Q: The target is the bacterial chromosomal replication initiator DnaA C-terminal domain-containing protein.

Target sequence: MGENEKLARQVGMYLCHRHSGKKLKEIGALFGVKETAIAEARRLLSRKLKEDRHLAKTVETIRRELKI

Starting minibinder: MSEQERFIERALEAIIRLASRKSPRLGRLARELASKTRRKGAYTAEVALEFAQLLAVIMTESEEVVERELRRLIGEV

Structure prediction before any mutation:
């Protein structure tokens, strides 16, 4: 998995977690390990968004398209 | 419809729009993914995660990488 693919995965997990709230959190529990990975990805992504304005705009665009 | 189904449908709409902006070929693959997802009724949590990830791939990766991911997901649903 390339570095951009790891970033894309982190963003995907963030979007699912943010949208669902309770339901995707419950679904994340089915994967156990993925819950901890989701939390870690959120922390890493938050740091990257503060450092990289282009990435922040990309994530904002996706959130607008998903209406979340 | 359920919140999960609604999220997946919104994700598919966004996938089609963003892929089509990259190229007509990617747009066609995105519509194929949408058609198959709806036909199979594949409104699962796993699909929701994959589609959210695909949106990020479309926004950050080359056309070649995006095409590979679209074809993979078409084969999986």
């Amino acid at each position: 998995m390339g570095e951009n693919e790891k970033l894309a995965r982190q963003v995907g997990m963030y979007l699912c977690h943010r949208h669902s709230g309770k339901k995707l959190k419950e679904i994340g529990a089915l994967f156990g390990v993925k819950e901890t990975a989701i939390a870690e990805a959120r922390r890493l992504l938050s740091r990257k968004l503060k450092e990289d304005r282009h990435l922040a705009k990309t994530v904002e665009t996706i959130r607008r398209e998903l209406k979340i | 419809m359920s919140e999960q189904e609604r999220f997946i449908e919104r994700a598919l709409e966004a996938i089609i729009r963003l892929a089509s902006r990259k190229s007509p070929r990617l747009g066609r693959l995105a519509r194929e993914l949408a058609s198959k997802t709806r036909r199979k009724g594949a409104y699962t949590a796993e699909v929701a995660l994959e589609f959210a990830q695909l949106l990020a791939v479309i926004m950050t990766e080359s056309e070649e990488v995006v095409e590979r991911e679209l074809r993979r997901l078409i084969g999986e649903v």

A: All structures and effects here are predicted, and none rests on a binding measurement.

Q: How does the first round, A14D, E61Y and R68N, fare?

A: It is far inferior by the score to the starting design, which remains the reference. The binder's Ala14 originally touches target Glu65, and its Glu61 touches target Asn4, while Arg68 has no steady partner. The variant has no reliable pose. Aspartate beside Glu65 could be repelled, but the edits cannot be separated.

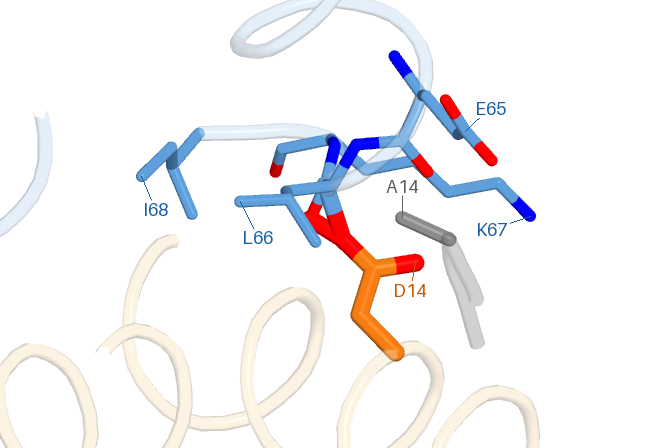
A14D is shown with target Glu65 and Leu66, with the old side chain gray, the new one orange and target residues blue. Here and below, any dashes link polar atoms that lie close in one sampled model; only those that persist from model to model count as bonds in the text.

Q: What about A52G, in helix 3?

A: The score ranks it inferior. Ala52 rests against target Gly12 and Leu15, whereas the glycine variant cannot be placed confidently. Losing the methyl group probably costs both packing and helix stability.

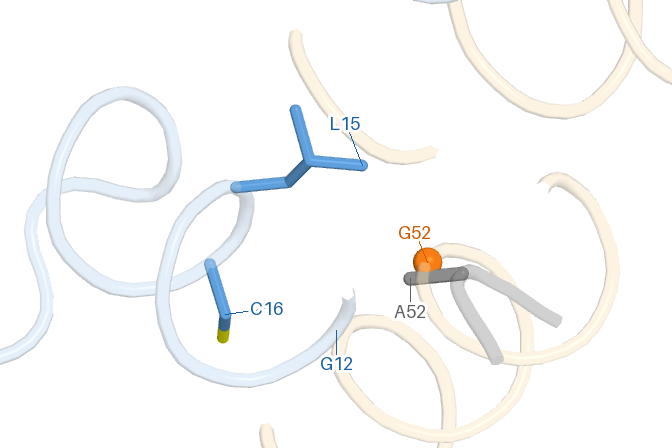
A52G is shown with target Gly12, Leu15 and Cys16.

Q: And L49V, a turn earlier?

A: It scores about level, so the reference stays. Leu49 contacts target Gly12 and Met13; valine meets Cys16, Leu30 and Phe31 instead, apparently an even trade.

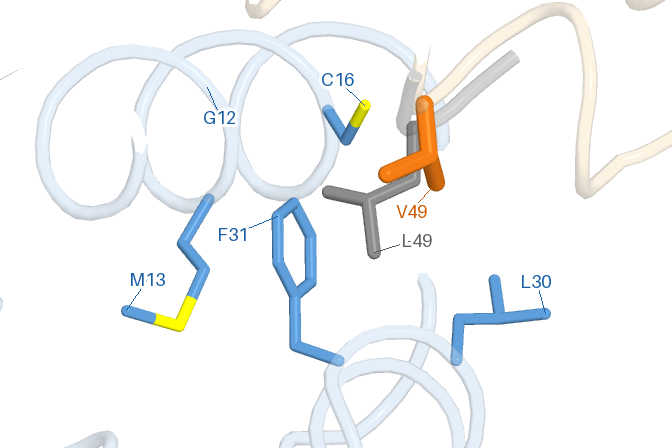
L49V is shown with target Gly12, Met13, Cys16, Leu30 and Phe31.

Q: What comes of E3R, A52I and E61Y?

A: This variant is superior by the score and becomes the reference. Position 52 moves from target Gly12 and Leu15 to Leu15, Cys16 and His19, a patch that plausibly suits a larger hydrophobic group. Tyr61 keeps the contact with target Asn4, adds Glu5 and Ala8, and hydrogen-bonds to the backbone of Asn4 and Glu5. Position 3 goes from grazing the target to having no steady contact. No single edit can take the credit.

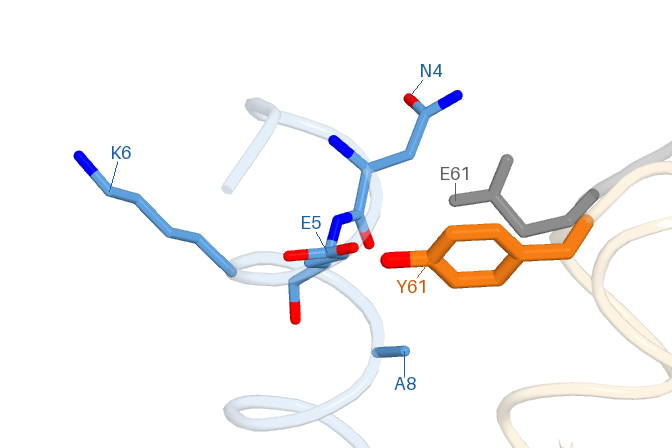
E61Y is shown with target Asn4, Glu5 and Ala8.

Q: How do R10K, R17Y and A56G compare?

A: They are far inferior, and the docking becomes uncertain. In the reference, Arg10 hydrogen-bonds to the backbone of target Leu66, Arg17 forms a salt bridge with target Glu65, and Ala56 touches target Val11. Tyrosine cannot supply that charge, and glycine may loosen helix 3.

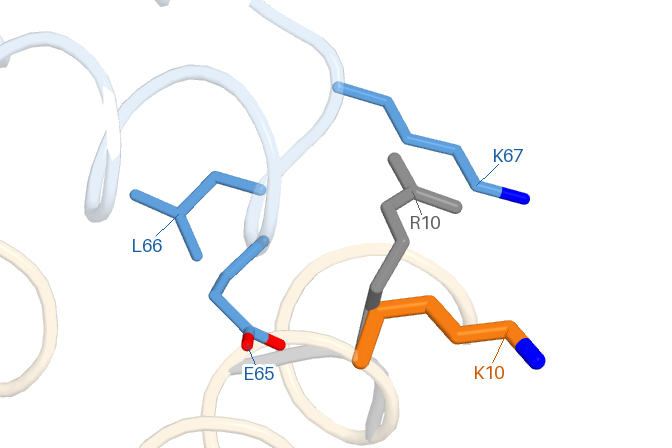
R10K, with the variant laid onto the earlier design's pose, is shown with target Glu65, Leu66 and Lys67.

Q: What about R17I, I52W and Y61D?

A: By the score they are far inferior, with no dependable pose. Isoleucine gives up the charge facing target Glu65, tryptophan may be too bulky beside target Leu15 and Cys16, and aspartate may be too short for Tyr61's backbone bonds. Any of these could matter.

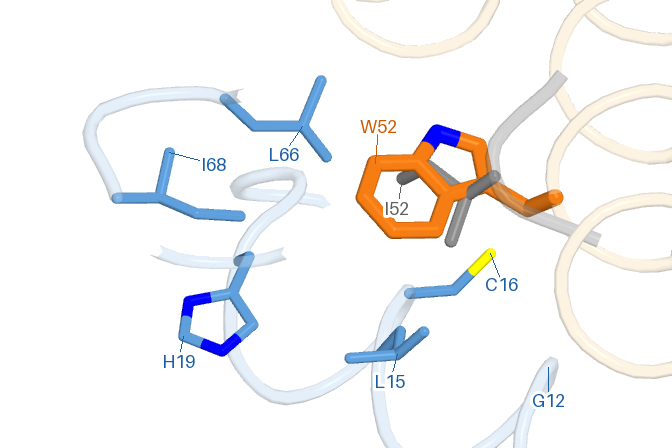
I52W is shown with target Leu15, Cys16 and His19.

Q: And E46P, L49M and I52E?

A: The result is far inferior, and no binding arrangement emerges clearly. Glu46 has no steady partner, but proline could distort its helix. Leu49 and Ile52 both lean on target Cys16, where methionine seems a mild change but a buried glutamate is probably costly.

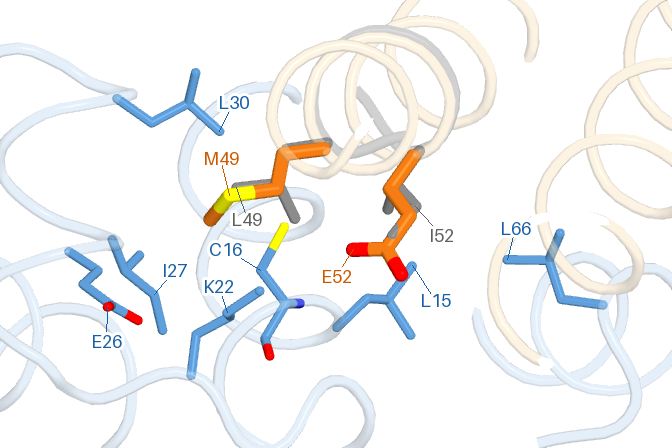
I52E and L49M are shown with target Leu15, Cys16 and Leu30.

Q: What do R10N, Q53E and A56I do?

A: They leave the design far inferior and its placement unresolved. Asparagine may fall short of the target backbone that Arg10 reaches. Glutamate brings charge to where Gln53 meets target Phe31, and isoleucine may crowd target Val11 where alanine fits.

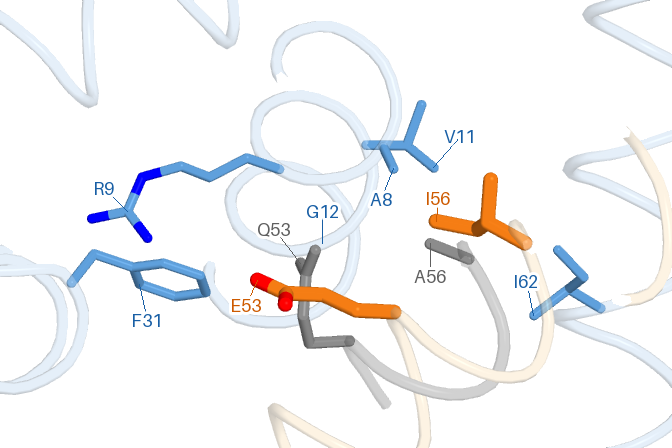
A56I and Q53E are shown with target Val11, Gly12 and Phe31.

Q: How does L49V fare on the current reference?

A: This time it is inferior by the score. Position 49 trades target Cys16 for Leu30 and Phe31, and the binder's Ile52 loses target His19, although a few contacts appear elsewhere. An edit that is neutral in one background can evidently hurt in another.

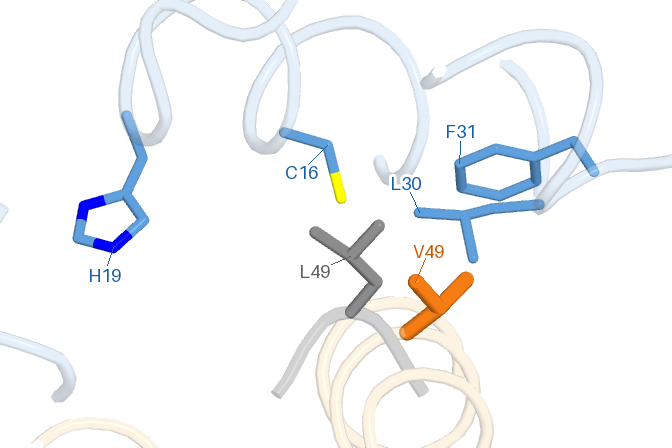
L49V is shown with target Cys16, His19, Leu30 and Phe31.

Q: And Y61E, restoring the original loop residue?

A: It is far superior by the score and takes over as the reference. Glu61 still touches target Asn4 and Ala8 and bonds to the Glu5 backbone. It loses tyrosine's hydrogen bond to Asn4, but the binder's Thr60 backbone gains one to that residue. These small shifts hardly explain so large a gain. The reversal suggests that the earlier advance comes from A52I, E3R or both.

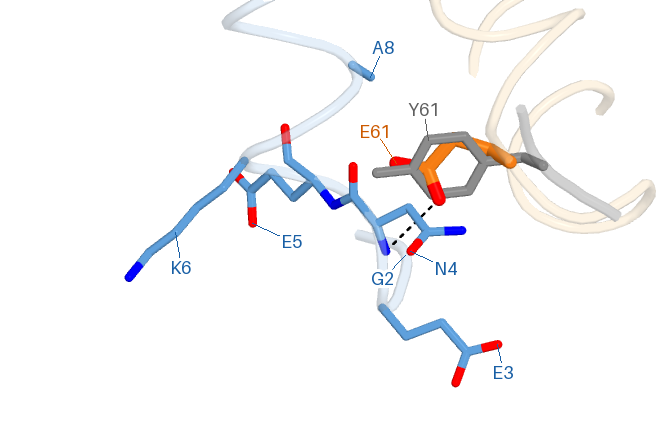
Y61E is shown with target Asn4, Glu5 and Ala8.

Q: What happens with E50Q, A56V and M59R?

A: The score places them far below the reference. Position 50 loses target Leu30, and Thr60 loses its hydrogen bond. Val56 adds target Ala8 and Ile62 to Val11, while Arg59 keeps methionine's partners, Thr58, Thr61 and Ile62. Crowding at 56 or charge beside Ile62 may outweigh the added contacts.

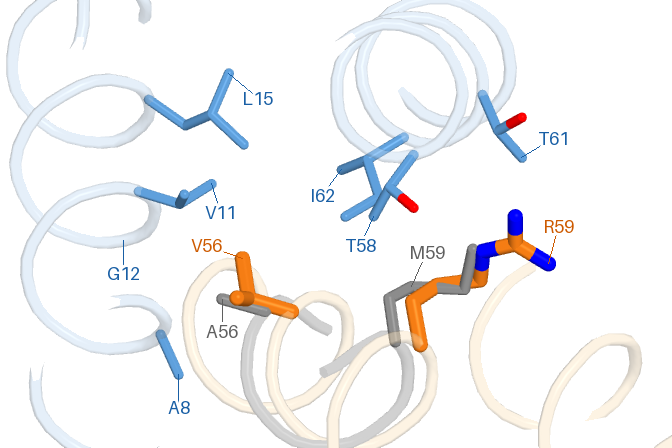
A56V and M59R are shown with target Ala8, Val11, Thr58, Thr61 and Ile62.

Q: What about A11S, R17K and A45V?

A: The score is essentially unchanged, and they are not kept. Lys17 preserves the salt bridge to target Glu65, suggesting that either positive residue serves. Ser11 only brushes target Leu66, as alanine does, and position 45 goes from grazing target Glu26 to touching Lys23.

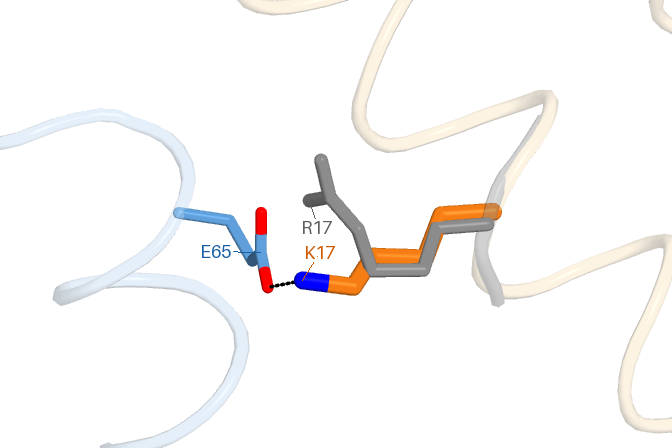
R17K is shown with target Glu65.

Q: And A11L, L49S and I52L?

A: That combination is far inferior, and the binder shifts. Leu11 presses on target Leu66, while Phe7 loses target His19 and Leu66. Ser49 swaps target Cys16, Glu26 and Ile27 for Phe31, and Leu52 leaves isoleucine's patch for Gly12 and Phe31. Side-chain shape may matter alongside hydrophobicity, though the cause is not isolated.

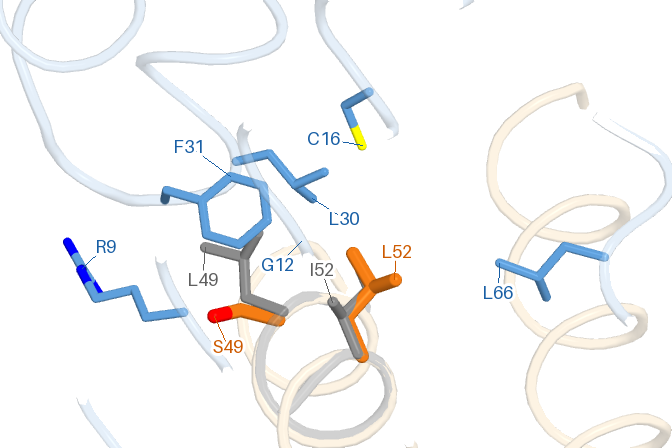
I52L and L49S, with the old binder laid onto the new pose, are shown with target Gly12, Cys16 and Phe31.

Q: How do L18E, Q53M and L55Y fare?

A: Superior by the score, they form the new reference. Where Gln53 touches only target Phe31, methionine also reaches Arg9, Gly12 and Met13. Tyr55 keeps leucine's contacts with target Ile62 and Leu66 and adds Glu65. Position 18 goes from marginal contact to none that lasts. Fuller packing along helix 3 is a plausible reason, but the credit is shared.

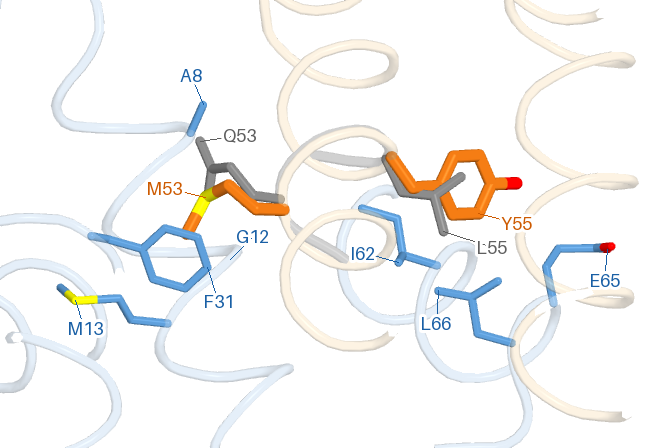
Q53M and L55Y are shown with target Gly12, Met13, Phe31, Ile62, Glu65 and Leu66.

Q: What about L49D, M53P and M59Y?

A: They prove far inferior. Asp49 keeps leucine's partners and gains a salt bridge to target Lys22, and Tyr59 adds target Thr58 and Thr61 to Ile62. However, Pro53 loses target Arg9 and Met13, and Ala56 loses target Val11. Proline within the helix, or charge beside target Leu30, may outweigh the gains.

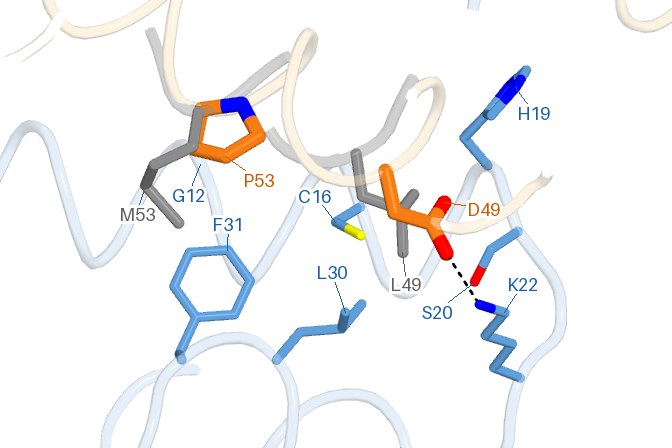
L49D and M53P are shown with target Gly12, Cys16, Lys22, Leu30 and Phe31.

Q: And R10M?

A: It roughly ties, so arginine stays. Methionine still lies against target Leu66 and Lys67, losing both the backbone hydrogen bond and the like-charge approach to Lys67. Those effects may cancel.

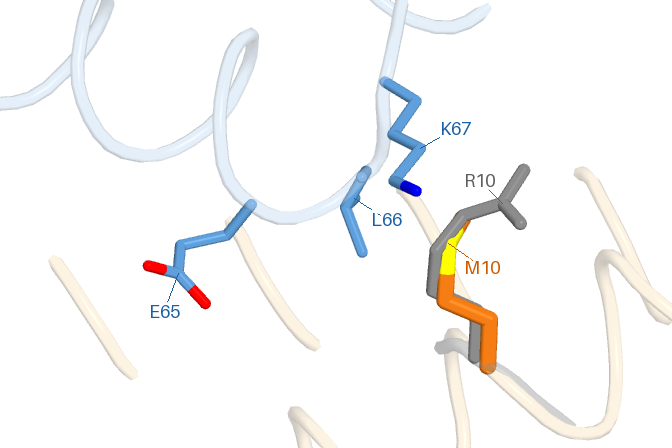
R10M is shown with target Glu65, Leu66 and Lys67.

Q: Which design is best overall?

A: The one carrying E3R, L18E, A52I, Q53M and L55Y. It is far superior to the start by the score, with a confidently predicted interface.

Final sequence: MSRQERFIERALEAIIREASRKSPRLGRLARELASKTRRKGAYTAEVALEFIMLYAVIMTESEEVVERELRRLIGEV

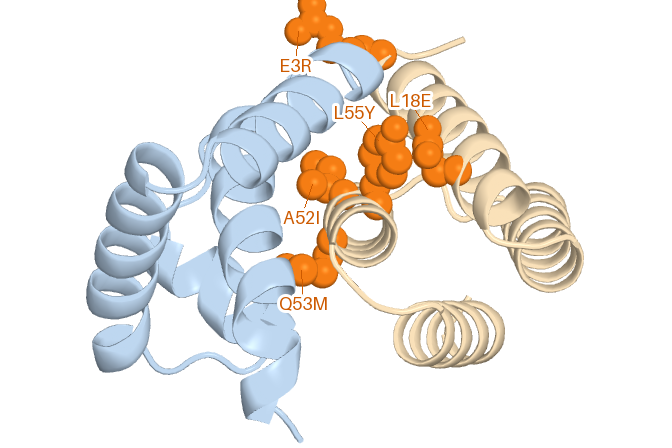
The whole final complex shows the target in pale blue, the binder in pale orange and the side chains that differ from the start as orange spheres.

Q: What does this target want from a binder?

A: The predictions favor a largely hydrophobic face on helix 3. Leu49 covers target Cys16, Lys22 and Leu30; Ile52 meets Leu15, Cys16, His19 and Ile68; and Met53 spans Gly12, Met13 and Phe31. Tyr55 and Met59 lie against target Ile62, with a small Ala56 facing Val11.

On helix 1, they favor the aromatic Phe7 against target His19, Leu66 and Ile68, a long side chain at 10, and a positive charge at 17 for target Glu65. In the loop, glutamate clearly beats tyrosine at 61, and nearby Arg68 pairs with target Glu5 in the final model.

They disfavor glycine at 52 and, once Ile52 is present, valine at 49. More tentatively, since these edits come in groups, they argue against proline in helix 3, acidic residues at 49, 52 or 53, tryptophan at 52, and replacing Ala56.